The target was a bacterial protein annotated as containing a lysozyme inhibitor LprI-like N-terminal domain, and the sequence used may represent only one domain. The site was a helical surface on which hydrophobic side chains lay among several glutamates. The binder was a 115-residue nanobody, numbered here sequentially along its chain. No design was made or assayed; all structures and binding effects were computed.

Target sequence: MKHILLVVSICFFSLTYSQNQAELEKVAYSEYLQSDKELKSLFNSILKGHNENPEFSKRLKQSQELWLGFRNFELESRFPNSEVNRSSNNNYGICESMFLTEFTLDRIKYFNTWFNDTTTEPCN

Starting nanobody: QVQLVESGGGLVQAGGSLRLSCAASGFTFSKNPMYWYRQAPGKEREWVAAISARGTVPEYADSVKGRFTISRDNAKNTVYLQMNSLKPEDTAVYYCYVIDGGEYWGQGTQVTVSA

Computed backbone of the complex, before any changes:
């Protein structure tokens, strides 16, 4: 009876806590998804603008595929053991999403600087 | 040093409106989601609303959906909570909250809704 009541109390608290935590994490993660969609849209626009240069497009696609992998490995390096650490720190998932967003926005800025910059300076 | 300063609280009749502000400093405001919490007398602090860093994704507790609107102005480092159709059960101290390497709370602003 005590063990059953304790288990029910723990499950109820965990369910309520998980719902509130899920909403906090949803906000941060949704912003990451929006930034990722913006990056995909920008990248496709760049490819369309260079559709008459298939070698350039091929190289840029290869670079982007490697960069996407790099983003994920950087996340794993910065936020190791995500399953365990999420259990011991309620804000861990929010911080992961904030990292992904910042990393993705930096790539967007990199492309905008490269492809929208009107300067002719080669070391820019 | 992270600082959060809430303002705009007060006494209002049921059905009325208030707009809360939270002025933020000491961190890169535009990179952080912002959150509103509240604490009624004798109760635990509860989440009220959240807004994404760029202001495009708001979320609300069920008890305030349709009545409260969260917004932010990243040029002014300020997050807002517009509270409409206020009820006596909305009476609480309202806190803004941010995660930036750690957890940070404002000092709170009192909202009192009279019947």
């Amino acid at each position: 009876m005590k063990h059953i009541l304790l288990v029910v109390s723990i499950c109820f608290f965990s369910l309520t806590y998980s719902q509130n935590q899920a909403e906090l994490e949803k906000v941060a993660y949704s912003e990451y998804l929006q930034s990722d969609k913006e990056l995909k849209s920008l990248f496709n626009s760049i490819l369309k603008g260079h559709n008459e240069n298939p070698e350039f497009s091929k190289r840029l696609k290869q670079s982007q595929e490697l960069w996407l992998g790099f983003r994920n490995f950087e996340l794993e390096s910065r936020f190791p053991n995500s399953e365990v650490n999420r259990s011991s720190n309620n804000n861990y998932g929010i911080c992961e999403s904030m990292f992904l967003t910042e990393f993705t926005l930096d790539r967007i800025k990199y492309f905008n600087t490269w492809f929208n910059d009107t300067t002719t300076e080669p070391c820019n | 040093q992270v600082q959060l300063v809430e303002s705009g609280g007060g006494l209002v009749q049921a059905g009325g409106s208030l707009r809360l502000s939270c002025a933020a400093s000491g961190f890169t405001f535009s990179k952080n989601p912002m959150y509103w919490y509240r604490q009624a007398p004798g109760k635990e602090r509860e989440w009220v609303a959240a807004i994404s860093a760029r202001g495009t994704v708001p979320e609300y507790a069920d008890s305030v959906k349709g009545r409260f609107t969260i917004s932010r102005d990243n040029a002014k480092n300020t997050v807002y909570l517009q509270m409409n159709s206020l009820k006596p059960e909305d009476t609480a101290v309202y806190y803004c909250y941010v995660i930036d390497g750690g957890e940070y709370w404002g000092q709170g602003t009192q909202v009192t809704v009279s019947a």

The starting design served as the initial running best. Its CDR2 lay along target Val27, Ser30, Glu31 and Gln34, while CDR1 reached Leu24, Met98 and Glu102, and CDR3 met Asn91 and Ile94.

Trial 1 changed binder Ser52 to Ala, and predicted binding dropped. The CDR2 serine had rested against target Glu31, and the variant could not be placed reliably. A hydroxyl may suit this acidic neighbor better than a bare methyl group.

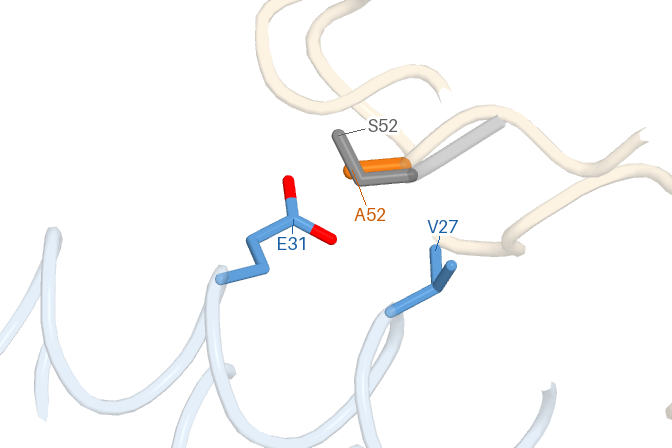
Ser52 to Ala near target Val27 and Glu31, with the old side chain gray, the new one orange and target residues blue. Here and below, any dashes link polar atoms that lie close in one sampled model; a bond that most other predictions lack is treated as absent in the text.

In trial 2, the Val57 to Ala variant was predicted to be strongly affinity-lowering. This CDR2 valine had contacted target Ser30, and shortening it left the binding mode uncertain, perhaps because alanine filled too little space beside the helix.

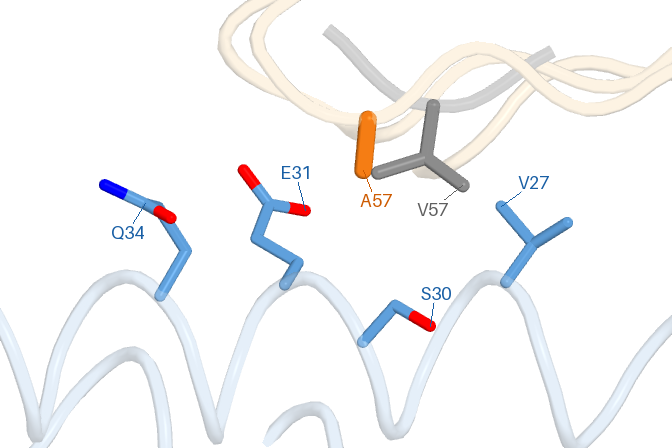
Val57 to Ala near target Val27, Ser30, Glu31 and Gln34.

Swapped into the running best in trial 3, Glu103 to Leu severely impaired modelled binding. The CDR3 glutamate had hydrogen-bonded to target Asn91, which a leucine side chain cannot do. That loss may explain why no dependable complex emerged.

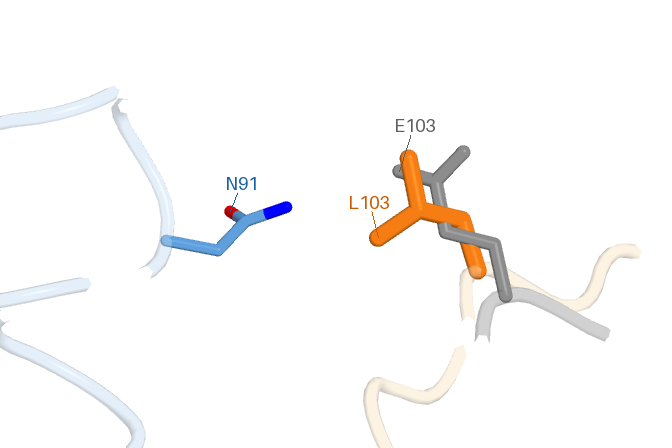
Glu103 to Leu near target Asn91.

For the trial 4 variant, combining Pro33 to Asp, Ser52 to Thr and Glu59 to Ala, predicted binding deteriorated sharply. Pro33 had touched target Met98, and Ser52 had touched Glu31. Binder Glu59 had lain against Val27 and formed a salt bridge with Lys26, although close to the like-charged Glu23. The variant's position was unresolved. Placing a charge beside methionine and removing the salt bridge were both plausible costs, but were not separated.

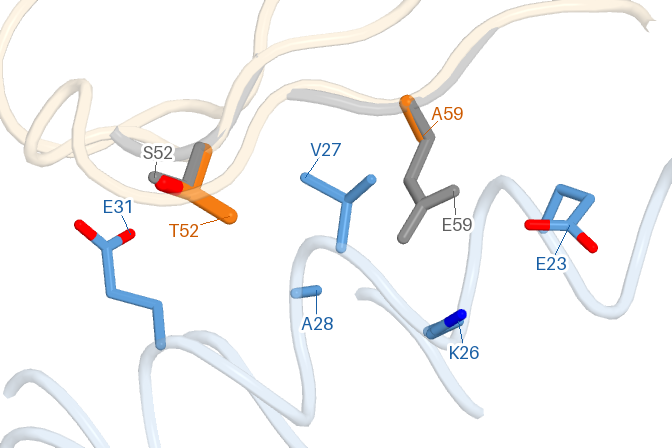
Glu59 to Ala and Ser52 to Thr, laid onto the earlier design's pose, near target Glu23, Lys26, Val27 and Glu31.

Trial 5 introduced Tyr35 to Val, Ser52 to Asp and Arg54 to Lys, after which computed binding was far worse than that of the running best. Tyr35 in CDR1 had contacted target Leu24, while Arg54 had lain against Leu105 and formed salt bridges with Glu31 and Glu38. No reliable arrangement was found. Asp52 could have repelled target Glu31, and lysine might not span both glutamates as arginine did, but no single replacement could be blamed.

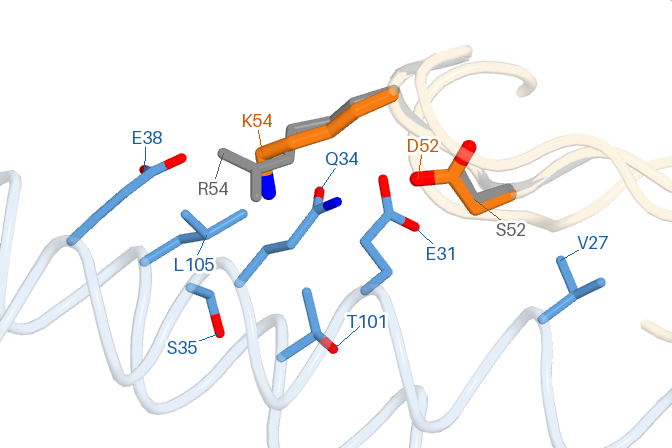
Arg54 to Lys and Ser52 to Asp, laid onto the earlier design's pose, near target Glu31, Gln34, Glu38 and Leu105.

In trial 6, the Tyr35 to Phe variant was predicted to bind much less tightly than the running best and could not be docked with confidence. Only a hydroxyl was removed, and the tyrosine's nonpolar contact with target Leu24 did not explain so large an effect.

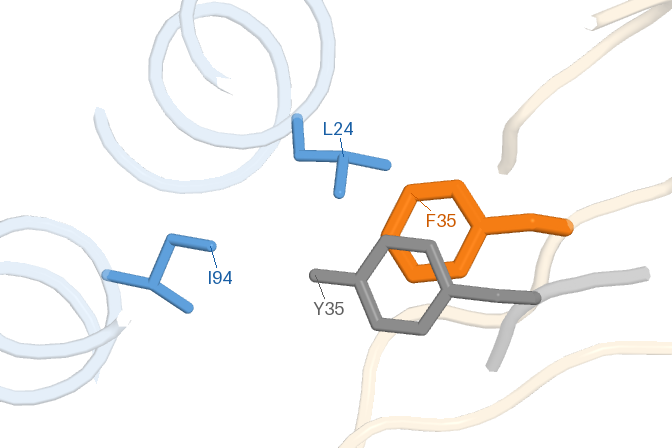
Tyr35 to Phe near target Leu24 and Ile94.

Given Asp100 to Ser in trial 7, predicted binding stayed about level. Neither side chain at this CDR3 position made a persistent contact with the target, and the running best was retained.

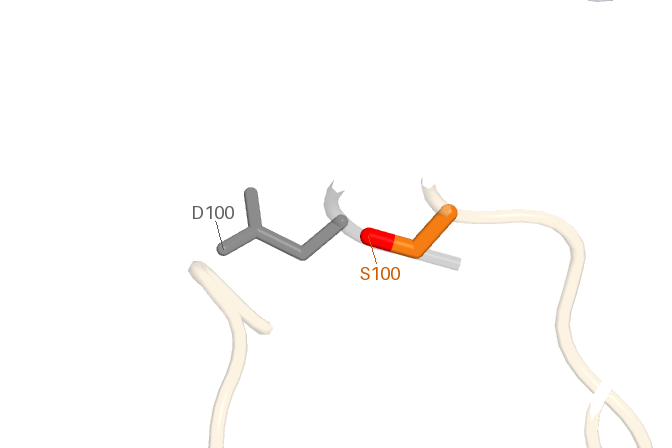
Asp100 to Ser, with no target residue close enough to be drawn.

The trial 8 variant, carrying Ala53 to Arg, Asp100 to Ser and Gly101 to Ser, was predicted to be affinity-enhancing. Arg53 in CDR2 kept the backbone hydrogen bond that alanine had made to target Glu31, lay against that residue and added a salt bridge with Glu102. Neither serine engaged the target steadily. A positive charge between glutamates was an attractive explanation, although the arginine was never tested alone. All three replacements entered the running best.

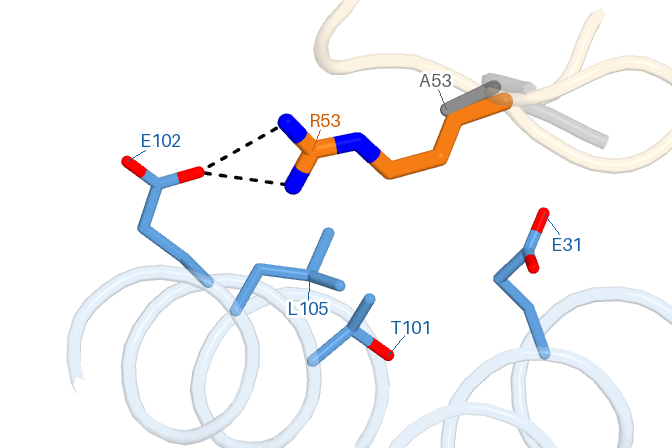
Ala53 to Arg near target Glu31, Thr101, Glu102 and Leu105.

Introduced in trial 9, Lys31 to Tyr greatly impaired predicted binding and left no well-defined complex. The CDR1 lysine had formed a salt bridge with target Glu102. A neutral aromatic ring could not reproduce that pairing, which suggested that the charge mattered even with Arg53 present.

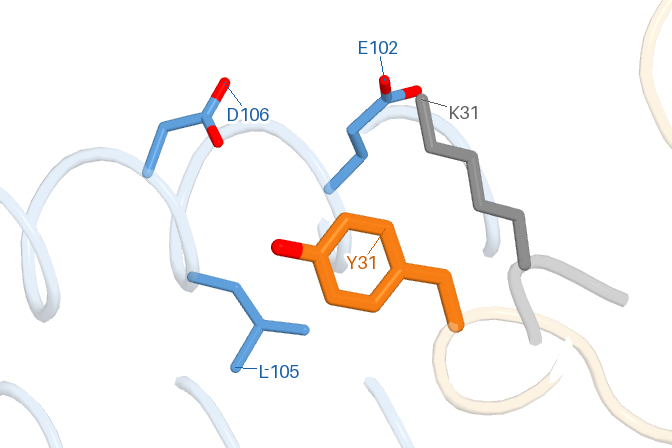
Lys31 to Tyr near target Glu102, Leu105 and Asp106.

With Asn32 to Arg, Ser52 to Ala and Thr56 to Asp in trial 10, modelled binding deteriorated steeply. Asn32 had only grazed target Met98, but in the running best Ser52 hydrogen-bonded to Glu31, and Thr56 to both Glu31 and Gln34. The variant's placement was uncertain. Losing both hydroxyls and bringing a carboxylate toward Glu31 probably disrupted this network, consistent with the earlier cost of Ala52 alone.

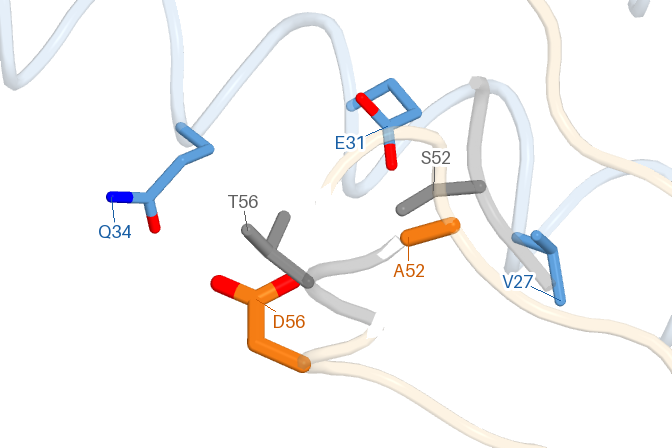
Ser52 to Ala and Thr56 to Asp near target Val27, Glu31 and Gln34.

After Lys31 to Arg, Tyr35 to Ile and Arg53 to Tyr in trial 11, predicted binding was worse than that of the running best. Arg31 touched target Met98 instead of pairing with Glu102, and Tyr53 offered Glu102 a hydrogen bond in place of a salt bridge. Ile35 still contacted target Leu24 but lacked the hydrogen bond that Tyr35 made to its backbone in the running best. Binder Pro33 shifted from Met98 toward Leu24, Val27 and Ile94. The loss of ionic pairing with Glu102 was a plausible cause, though not an isolated one.

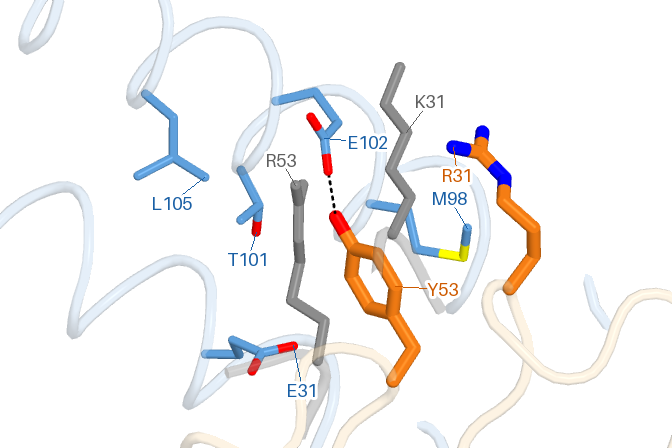
Arg53 to Tyr and Lys31 to Arg near target Glu31, Met98 and Glu102.

Trial 12 combined Pro33 to Lys, Ile51 to Pro and Thr56 to Gln, and the variant was computed to bind far less tightly, with no trustworthy orientation. Pro33 had contacted target Met98, Ile51 had brushed Val27, and Thr56 had bonded to Glu31 and Gln34. A charge beside methionine, a proline distorting the base of CDR2 or an overlong polar side chain could each have contributed.

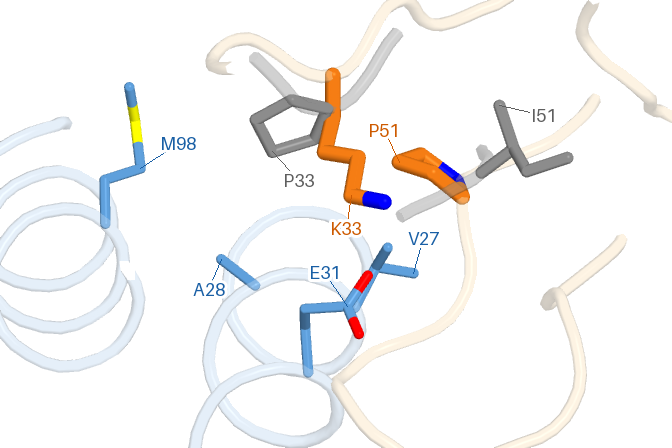
Pro33 to Lys and Ile51 to Pro, laid onto the earlier design's pose, near target Val27, Glu31 and Met98.

Given Tyr35 to Met, Arg54 to Phe and Glu103 to Arg in trial 13, predicted binding dropped sharply, and the complex was poorly determined. Phenylalanine could not replace the salt bridges of Arg54 with target Glu31 and Glu38, nor methionine the hydroxyl of Tyr35 at Leu24. Glu103 had been only marginally in contact with target Asn91. The individual effects remained unknown.

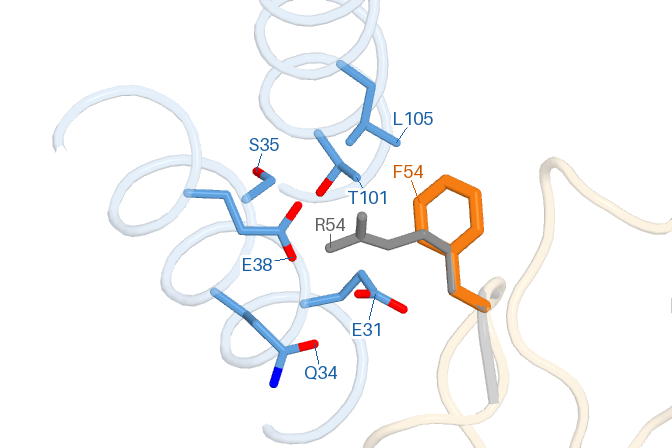
Arg54 to Phe, laid onto the earlier design's pose, near target Glu31, Glu38 and Leu105.

Trial 14 revisited Tyr35 to Phe, now alongside Arg53, and the variant was predicted to be affinity-lowering. The ring still contacted target Leu24, but the hydrogen bond to its backbone disappeared, as did the backbone hydrogen bonds from binder Arg53 and Arg54 to Glu31. Retaining the bulk without its polar anchor may have unsettled CDR2.

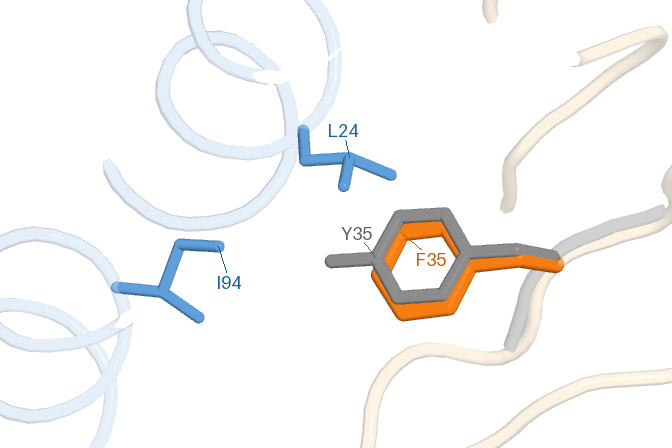
Tyr35 to Phe near target Leu24 and Ile94.

Swapped into the running best in trial 15, Tyr35 to Val greatly boosted predicted binding. Valine also gave up the hydrogen bond to target Leu24 and kept the nonpolar contact, but the surrounding interface rearranged. Binder Pro33 reached Leu24, and in CDR3 Tyr97 gained a hydrogen bond to Gln21 and Glu103 one to Tyr17. Binder Trp47, Ala50 and Glu59 lost close packing with Leu24, Val27 and Lys26, respectively. The smaller side chain probably let the nanobody settle differently, an option unavailable with phenylalanine. Val35 was carried forward; in trial 5, its accompanying replacements or the earlier background may have masked this benefit.

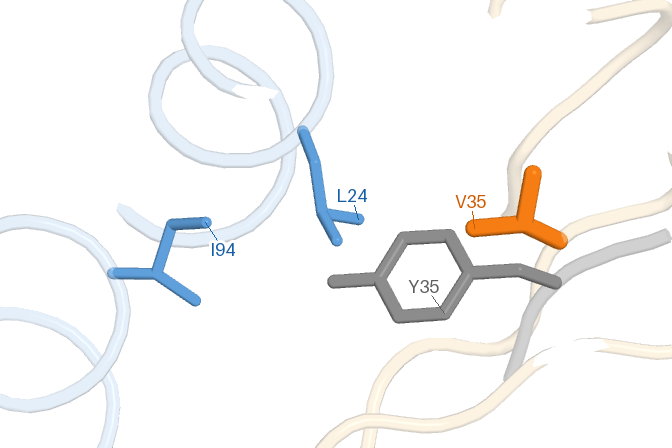
Tyr35 to Val near target Leu24 and Ile94.

For the trial 16 variant, with Thr56 to Asp, Glu59 to Tyr and Tyr97 to Arg, predicted binding deteriorated greatly, and no convincing complex was obtained. The original side chains had bonded to target Glu31 and Gln34, Lys26, and Gln21, respectively. Repulsion between Asp56 and target Glu31, or loss of the Lys26 salt bridge, may have contributed, but these could not be distinguished from the change at position 97.

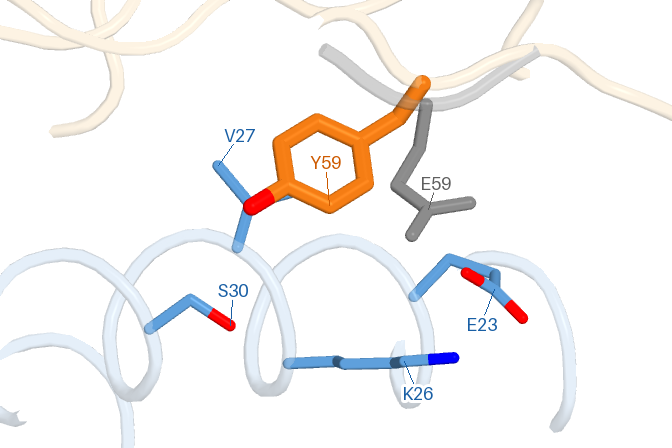
Glu59 to Tyr near target Glu23, Lys26, Val27 and Ser30.

The best design overall came from trial 15 and carried Tyr35 to Val, Ala53 to Arg, Asp100 to Ser and Gly101 to Ser. Its interface was modelled with confidence, and it was predicted to bind far better than the starting nanobody.

Final nanobody: QVQLVESGGGLVQAGGSLRLSCAASGFTFSKNPMVWYRQAPGKEREWVAAISRRGTVPEYADSVKGRFTISRDNAKNTVYLQMNSLKPEDTAVYYCYVISSGEYWGQGTQVTVSA

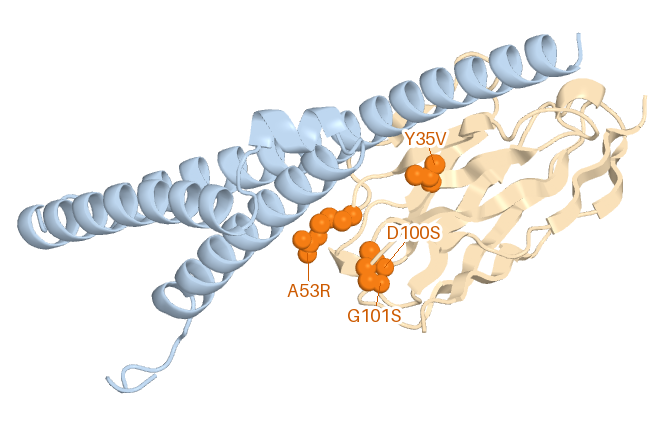
The whole final complex, with the target pale blue, the binder pale orange and side chains that differ from the start as orange spheres.

Taken together, the predictions favored positive charge facing the target's glutamates: binder Lys31 and Arg53 at Glu102, and Arg54 at Glu31 and Glu38. They favored small hydroxyl side chains at binder positions 52 and 56 beside target Glu31 and Gln34, and compact nonpolar residues, Pro33, Val35 and Val57, against the surface formed by Leu24, Val27 and Met98. At the edges, binder Glu59 paired with target Lys26, Tyr97 with Gln21, and Glu103 with Tyr17 and Asn91. Single replacements argued against alanine at 52 or 57, tyrosine at 31, leucine at 103 and phenylalanine at 35. With less certainty, because the evidence came from combined replacements, the predictions also disfavored acidic residues beside target Glu31, charge at binder position 33 and removal of the arginines at 53 and 54.